A tyrosine on one of the target's helices, flanked by a leucine, a methionine and several charged side chains, marks the site where this antibody Fv is modelled to sit. The target is a thermonuclease family protein from the Terrabacteria group, or possibly one domain of it.

Target sequence: MNSFLRAGLLGLMLLLLGCGQLAPSSTVLTGQVQRIVSGQTLEVLVSGENDQRAVRLLGISSPDLKQQPWGEAAQQGLATLVTQATVLLELGNPPQDRLGRNLAYVWRDRTLINEKLVAEGLVLASDFASPYSDRLRRAEEYARLMGYGIWNPAQPLRVTPAEFRKLNPS

Starting antibody: VH: QVQLQQSGPGLVKPSGTLSLTCAVSGASITGGFYWSWVRQSPGRGLEWIGGINAIGSINYSPSLKSRVTMSVDQPKNQFSLHLTSVTAADTAVYYCARYGFIDDYWGQGTLVTVSS VL: DIQLTQSPSSLSVSVGDRVTITCRASQAISDWLAWYQQKPGKAPKLLLYAASNLASGVPSRFSGSGSGTDFTLTISSLQPEDFATYYCQHQLNPPFFGGGTKVEIK

Backbone model:
Amino acid sequence: MNSFLRAGLLGLMLLLLGCGQLAPSSTVLTGQVQRIVSGQTLEVLVSGENDQRAVRLLGISSPDLKQQPWGEAAQQGLATLVTQATVLLELGNPPQDRLGRNLAYVWRDRTLINEKLVAEGLVLASDFASPYSDRLRRAEEYARLMGYGIWNPAQPLRVTPAEFRKLNPS
Amino acid sequence: QVQLQQSGPGLVKPSGTLSLTCAVSGASITGGFYWSWVRQSPGRGLEWIGGINAIGSINYSPSLKSRVTMSVDQPKNQFSLHLTSVTAADTAVYYCARYGFIDDYWGQGTLVTVSS
Amino acid sequence: DIQLTQSPSSLSVSVGDRVTITCRASQAISDWLAWYQQKPGKAPKLLLYAASNLASGVPSRFSGSGSGTDFTLTISSLQPEDFATYYCQHQLNPPFFGGGTKVEIK
Repeated sequence: MNSFLRAGLLGLMLLLLGCGQLAPSSTVLTGQVQRIVSGQTLEVLVSGENDQRAVRLLGISSPDLKQQPWGEAAQQGLATLVTQATVLLELGNPPQDRLGRNLAYVWRDRTLINEKLVAEGLVLASDFASPYSDRLRRAEEYARLMGYGIWNPAQPLRVTPAEFRKLNPS
Repeated sequence: QVQLQQSGPGLVKPSGTLSLTCAVSGASITGGFYWSWVRQSPGRGLEWIGGINAIGSINYSPSLKSRVTMSVDQPKNQFSLHLTSVTAADTAVYYCARYGFIDDYWGQGTLVTVSS
Repeated sequence: DIQLTQSPSSLSVSVGDRVTITCRASQAISDWLAWYQQKPGKAPKLLLYAASNLASGVPSRFSGSGSGTDFTLTISSLQPEDFATYYCQHQLNPPFFGGGTKVEIK
């Protein structure tokens, strides 16, 4: 029974996002960012917990760290946005992947970090049916039309992250 | 955080050249964003002057194209505006800005007065 | 070039009023339109992007609608801090601005 904590977090979420923007039935956690692992994975110390959680950003696909220069660019972009920040984690359904990482939409203040990374052309939007899928798709279209990041015709991302991982298994 | 800090003289003689510089901190100018100059004259709205797109190409407003240049100083992480043959009509507050989809960043604004 | 026409050019309103501002593009721009608020002596502040999405920190009393050529900014219940000038802007290159709408206390 965490209704007081969730009601408080949901109330704070409404203040940060404006009325009516929250996804129904979402679990929301608050935590301090500890480490940036890649352009879509970070470690967060959730309020009231002793151990960090691995968190994977939903709805995006980051270049692999070995995909130069864009893998490091995406990691640095996420770091710039959330290093030493308190974030809200809006967990997906399912809330974890097979590796035990939390799957989340990540908010800092009223900024959806998943959307900002896509809009800056640092990560790809992916096809999920979610309250944010239209926002992420439009952010990617903006980045593509403006030639941002991985969409820069002089230095584009040449293979998708999924294709790169398939060709470079570890 | 990304911050834009403007500098340059606030007074320019008629027929002279208006010159302003925008120093960027917290991001590289060559990082693939849209960097621009905008002005706002008394009794008029915001007017886009020109911009540097994500691939480094510079585009100017058609109404100012014959008198305006922009430049990038990559080592200093700065970009600049030059407007030649100024008249009293060029008196305005000048802003530098970085546009994003969900947010943008603006300099503090510089009032430039064109006066004898 | 895309030209943006705002109307009205000014409004005289009271706290609590519903405010509606329109922006018309000279050609279709899908929903690539931003709305800005500007107070005297300050840089413009982004309110809405892609016609209807609230920017960070913007109160929910602000809303936007439209696609194609006709766009609307609405303030559902005007607050004292909302007296300002509002601009629409094309979000793609070139990012031309509308002429602005000054919202003044009645």

Every structure and every effect on binding here comes from a computer prediction, and none is measured. Residues are numbered sequentially along each chain, without an antibody numbering scheme. Each step mutates the parent, the best design so far, and is compared with it.

## Step 1: heavy-chain R98M+F101L

Q: In CDR-H3, R98 forms a salt bridge with target E120 but lies near the like-charged K116. F101 packs against target A119, R138, A139 and Y142. What happens when both become aliphatic?

A: Predicted affinity falls sharply, and the parent stays. No reliable pose emerges. The loss of the charge, the ring or both could be responsible.

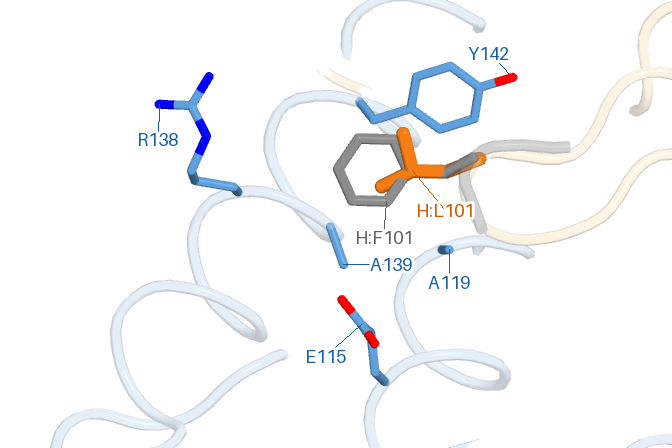
Heavy-chain F101L near target A119, R138, A139 and Y142, with the old side chain gray, the new one orange and target residues blue. Here and below, any dashes link polar atoms that lie close in one sampled model; the text follows the consensus of the predictions, so the two can differ.

## Step 2: light-chain L54V

Q: L54 in CDR-L2 only grazes target Q21. Does a shorter side chain matter?

A: The mutation is predicted to be neutral and is not kept. Valine makes no lasting target contact, and the original touch probably contributes little.

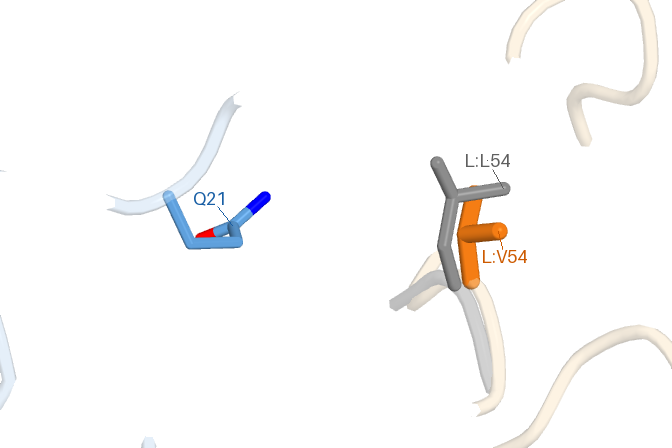
Light-chain L54V with target Q21.

## Step 3: heavy-chain F101I

Q: Can isoleucine replace the ring that lies against target A119, R138, A139 and Y142?

A: This is predicted to be strongly deleterious, so the parent stands. The antibody has no dependable pose. Hydrophobicity alone seems insufficient: a branched side chain probably cannot fill the space between these helical residues as a flat ring does.

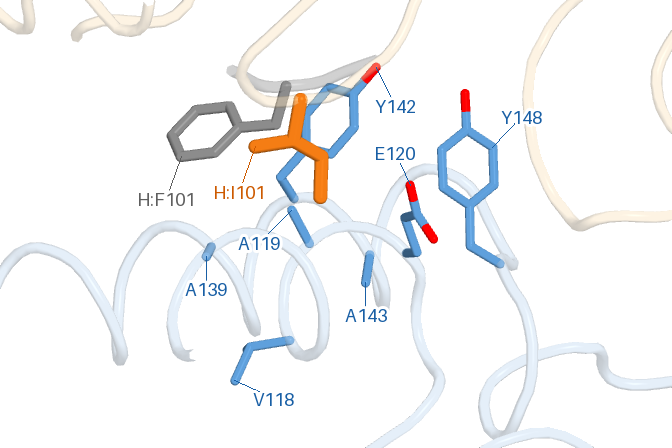
Heavy-chain F101I laid onto the parent's pose, among target residues including A119, A139 and Y142.

## Step 4: heavy-chain G100A+F101G

Q: G100 brushes target Y142, next to F101 and its helical contacts. What if the first gains a methyl group and the second loses its side chain?

A: Predicted affinity drops steeply, and the pair is discarded. The pose is uncertain. Removing the ring plausibly leaves a hole, though alanine may also strain the loop.

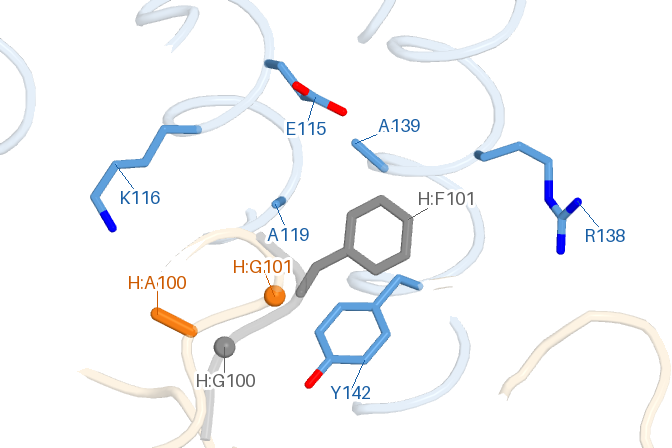
Heavy-chain G100A+F101G laid onto the parent's pose, near target A119, R138, A139 and Y142.

## Step 5: heavy-chain Y34R + light-chain W32F

Q: Y34 in CDR-H1 rests on target Y148, while W32 in CDR-L1 spans target R138, E141, Y142 and L145. How do a charge and a smaller ring fare?

A: Together they are predicted to be very harmful, and neither is kept. With no trustworthy pose, reduced aromatic packing at either position is only a possible explanation.

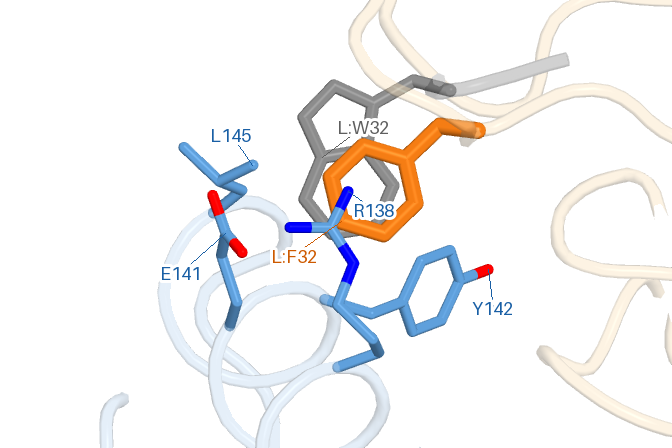
Light-chain W32F beside target R138, E141, Y142 and L145.

## Step 6: heavy-chain Y105E + light-chain Y49F

Q: Y105 in CDR-H3 hardly reaches target K116. Framework Y49 packs against target E115 and hydrogen-bonds to E115 and R135. What follows from making one acidic and removing the other's hydroxyl?

A: A large fall in predicted affinity follows, leaving the parent in place. No clear pose forms. Phenylalanine cannot make the hydroxyl's bonds, but the new charge could equally be disturbing CDR-H3.

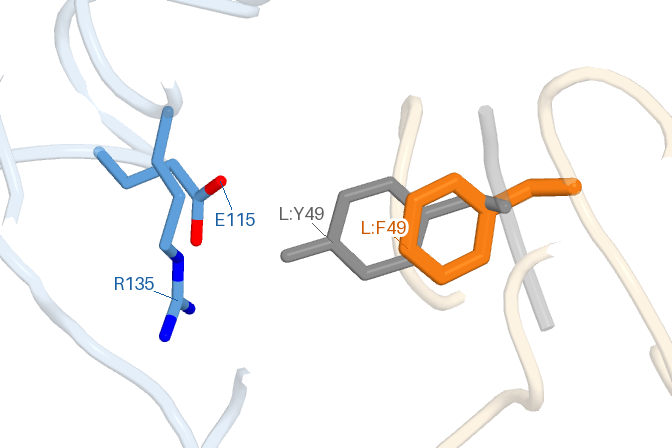
Light-chain Y49F with target E115 and R135.

## Step 7: heavy-chain F33H+I102L

Q: F33 in CDR-H1 lies against target E120 and Y148, and I102 in CDR-H3 against target E115 and K116. What do a polar ring and a differently branched side chain do?

A: Predicted affinity rises, and this becomes the parent. H33 packs only against E120, while L102 keeps both contacts. Light-chain S56 gains a hydrogen bond to the backbone of target D109, and heavy-chain Y99 loses its backbone bond with target Y148. Histidine may suit its charged surroundings better, but neither mutation can be credited alone.

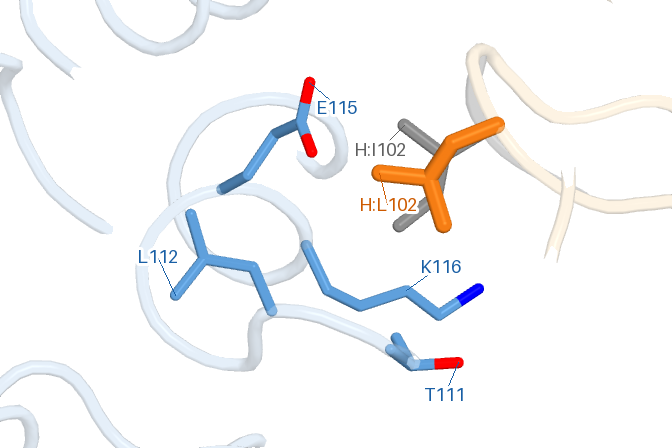
Heavy-chain I102L near target T111, L112, E115 and K116.

## Step 8: heavy-chain Y105I

Q: In this parent, Y105 has no stable contact with the target. Does isoleucine there make a difference?

A: It is predicted to be highly beneficial and is carried forward. I105 makes no stable contact either, but heavy-chain H33 now hydrogen-bonds to target K116. The effect appears indirect, perhaps through how the base of CDR-H3 sits against its neighbours.

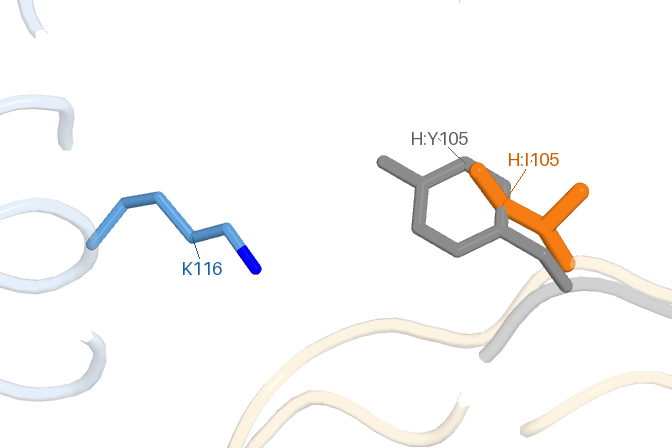
Heavy-chain Y105I with target K116.

## Step 9: heavy-chain Y34F + light-chain N93M

Q: Y34 now packs against target M146 and shares a backbone hydrogen bond with Y148. N93 in CDR-L3 skims the same methionine. How does making both less polar turn out?

A: Predicted affinity falls a long way, and the parent is retained. F34 keeps the backbone bond, but neither new residue holds contact with M146. Heavy-chain H33 gains a hydrogen bond to target E120. Poorer coverage of M146 may explain the loss.

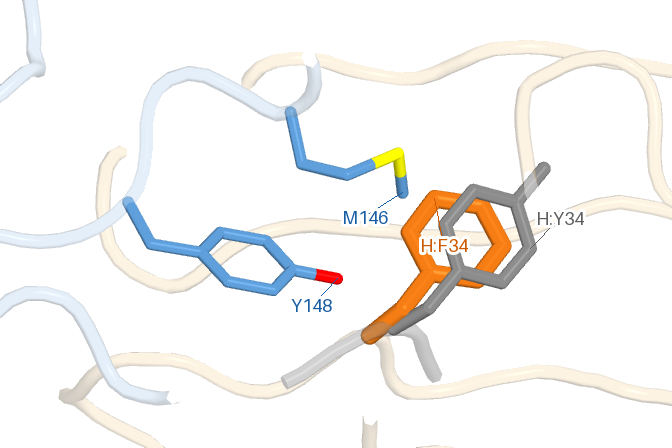
Heavy-chain Y34F beside target M146 and Y148.

## Step 10: heavy-chain G32W+F101I

Q: G32 in CDR-H1 lightly touches target A119, E120 and Y148, and F101 still meets A119, R138, A139 and Y142. What if one gains a ring as the other loses one?

A: The pair is predicted to be severely deleterious and is dropped. No convincing pose results. Given step 3, F101I could account for this, leaving tryptophan's own effect unknown.

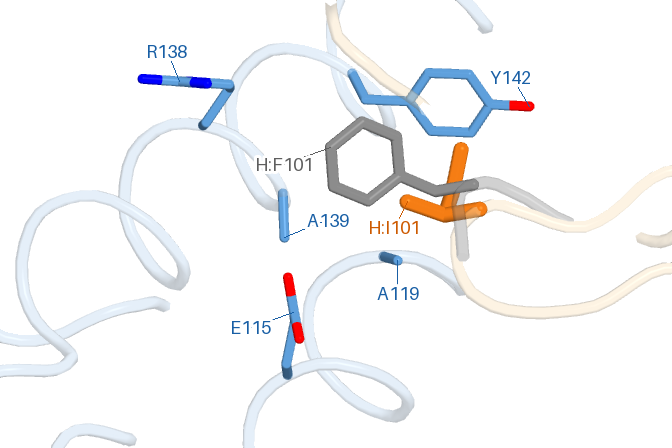
Heavy-chain F101I laid onto the parent's pose, near target A119, R138, A139 and Y142.

## Step 11: heavy-chain D103Q + light-chain Y49K

Q: D103 in CDR-H3 packs against target K116 and forms a salt bridge with it. Y49 bonds to target E115 and R135. How does a more positive pair fare?

A: Predicted affinity plunges, so nothing is carried forward. The pose cannot be trusted. Glutamine cannot form the salt bridge, and lysine might be repelled by R135, but these effects cannot be separated.

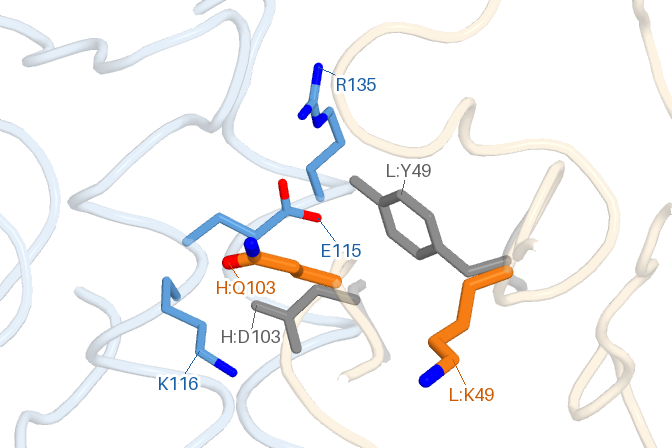
Light-chain Y49K and heavy-chain D103Q laid onto the parent's pose, with target E115, K116 and R135.

## Step 12: light-chain W32K+N53D

Q: W32 covers target R138, E141, Y142 and L145, while N53 in CDR-L2 just reaches target R135. What do two new charges bring?

A: They are predicted to be very harmful, and the parent remains. In a shifted pose, K32 forms a salt bridge with E141, hydrogen-bonds to the R138 backbone and packs against E141 and Y142. D53 pairs with R138 but sits near the like-charged target E115.

Meanwhile, light-chain L92 loses target Y142 and M146, and heavy-chain H33 loses its bond to target K116. The new salt bridges apparently cannot make up for these losses.

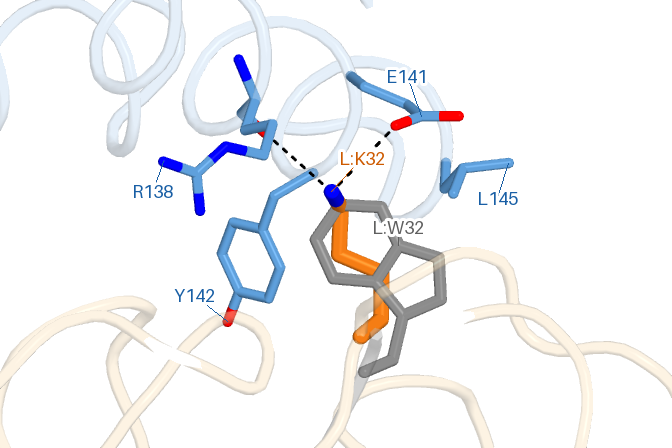
Light-chain W32K with target R138, E141, Y142 and L145.

## Step 13: heavy-chain A54G+L102F

Q: A54 in CDR-H2 rests on target Y148, and L102 on target E115 and K116. What comes of shrinking one and enlarging the other?

A: The combination is predicted to be helpful and becomes the parent. G54 only brushes Y148, while F102 keeps both contacts and adds target T111. Light-chain Y49 loses its contacts with target E115 and R135, so these seem dispensable here. The broader ring may improve packing, though glycine could also contribute.

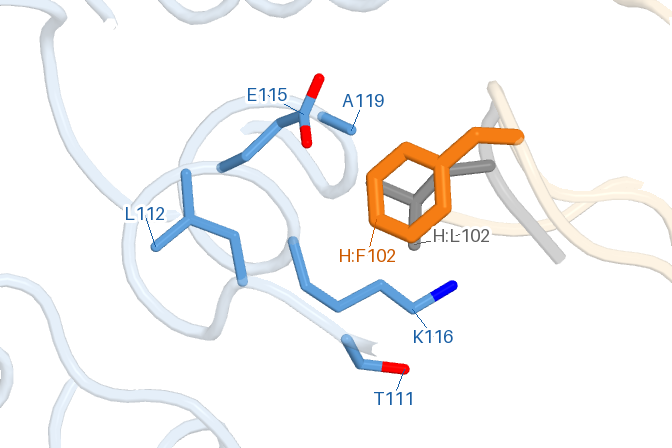
Heavy-chain L102F near target T111, E115 and K116.

## Step 14: heavy-chain F101I + light-chain S56D

Q: F101 lies against target A119, R138, A139 and Y142, and S56 in CDR-L2 against target R110. How does isoleucine fare alongside an acid near that arginine?

A: Predicted affinity is far lower, and both mutations are set aside. No dependable pose appears. Losing the ring is again the likely cause, masking whatever aspartate does.

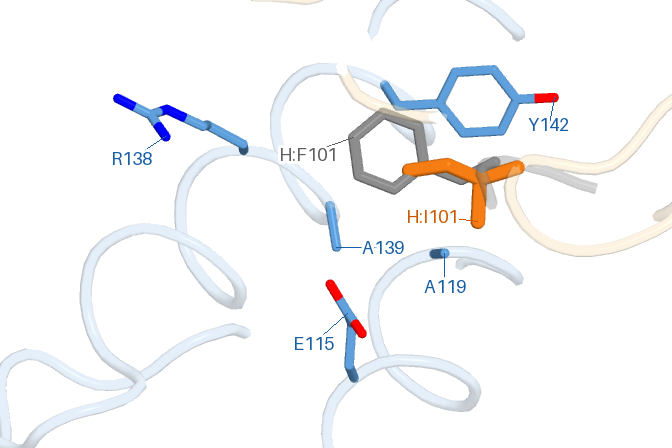
Heavy-chain F101I among target A119, R138, A139 and Y142.

## Step 15: light-chain S56A

Q: S56 packs against R110 in a target loop. Does its hydroxyl matter?

A: Removing it is predicted to be harmless but no clear gain, so serine stays. Alanine also packs against R110, suggesting that a small side chain is enough.

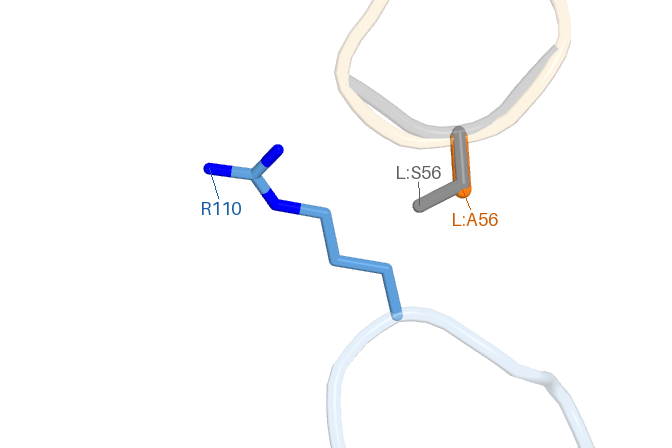
Light-chain S56A beside target R110.

## Step 16: heavy-chain G32D

Q: G32 sits at the edge of contact with target A119, E120 and Y148. What does aspartate do there?

A: Predicted affinity falls heavily, and glycine is retained. The antibody takes a different pose, in which D32 has no lasting target contact. In the original pose, aspartate might be crowded or repelled by E120, or it might distort the loop.

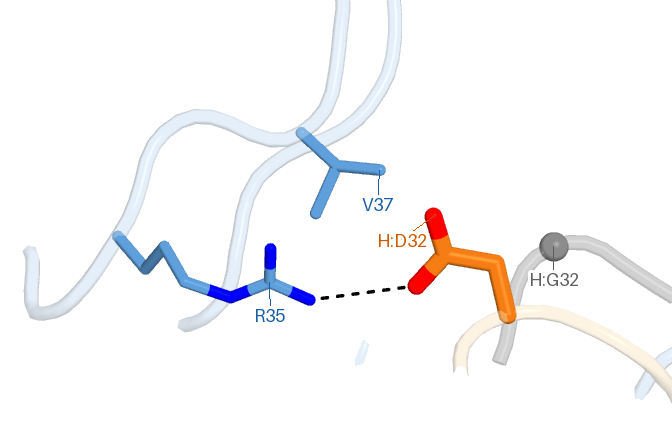
Heavy-chain G32D with target R35 and V37, the parent laid onto the new pose.

## Step 17: light-chain L92Q+N93H

Q: In CDR-L3, L92 packs against target Y142, L145 and M146, and N93 against M146. How do glutamine and histidine suit this patch?

A: The pair is predicted to be strongly deleterious and is not adopted. No reliable pose is found. Polar glutamine probably matches this hydrophobic surface poorly, although histidine may share the blame.

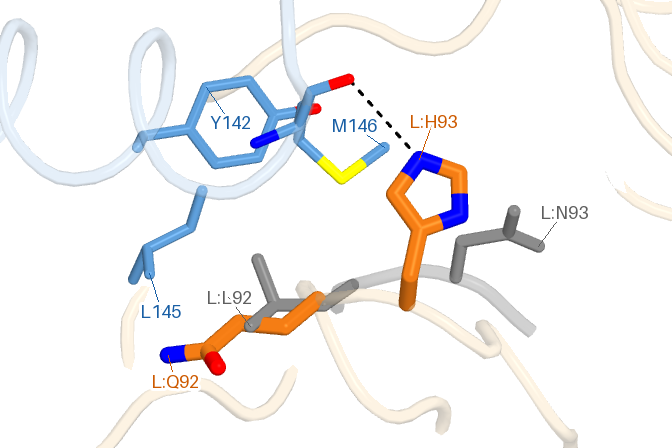
Light-chain L92Q+N93H with target Y142, L145 and M146.

## What this target wants

The best design comes from step 13 and carries heavy-chain F33H+A54G+I102F+Y105I relative to the start. Its predicted affinity is much higher and its interface is modelled with confidence, though real binding is untested.

Best design: VH: QVQLQQSGPGLVKPSGTLSLTCAVSGASITGGHYWSWVRQSPGRGLEWIGGINGIGSINYSPSLKSRVTMSVDQPKNQFSLHLTSVTAADTAVYYCARYGFFDDIWGQGTLVTVSS VL: DIQLTQSPSSLSVSVGDRVTITCRASQAISDWLAWYQQKPGKAPKLLLYAASNLASGVPSRFSGSGSGTDFTLTISSLQPEDFATYYCQHQLNPPFFGGGTKVEIK

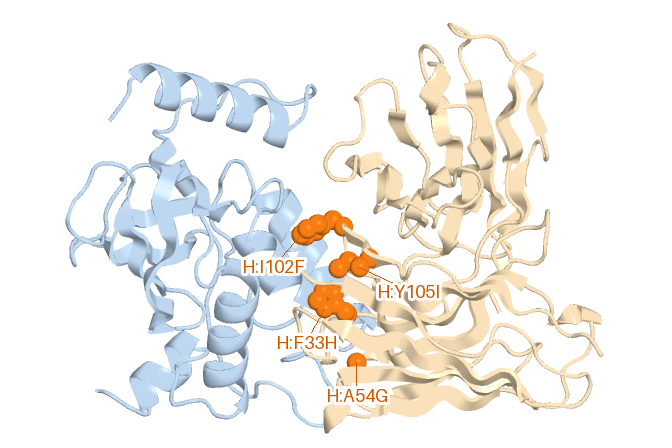
The whole final complex, with the target pale blue, the antibody pale orange and side chains that differ from the start as orange spheres.

The predictions favor aromatic and hydrophobic cover around target Y142. The clearest preference is for heavy-chain F101, whose ring also meets target A119, R138 and A139. Light-chain W32 and L92 extend the cover to target L145, while heavy-chain Y34 and light-chain L92 and N93 surround target M146. These supporting residues change only in paired mutations, so their individual importance is less certain.

Around target K116, the favored design combines an acid at heavy-chain 103, a hydrogen-bonding histidine at 33 and a phenylalanine at 102 that also reaches target T111 and E115. At the rim, light-chain D31 pairs with target R138, and heavy-chain N53 bonds to the target M146 backbone. Isoleucine is preferred to tyrosine at heavy-chain 105 despite making no steady contact, while light-chain 54 and 56 tolerate conservative changes.

The predictions argue against removing the ring at heavy-chain 101, placing an acid at heavy-chain 32, or trading the packing around target Y142, L145 and M146 for polar or charged contacts.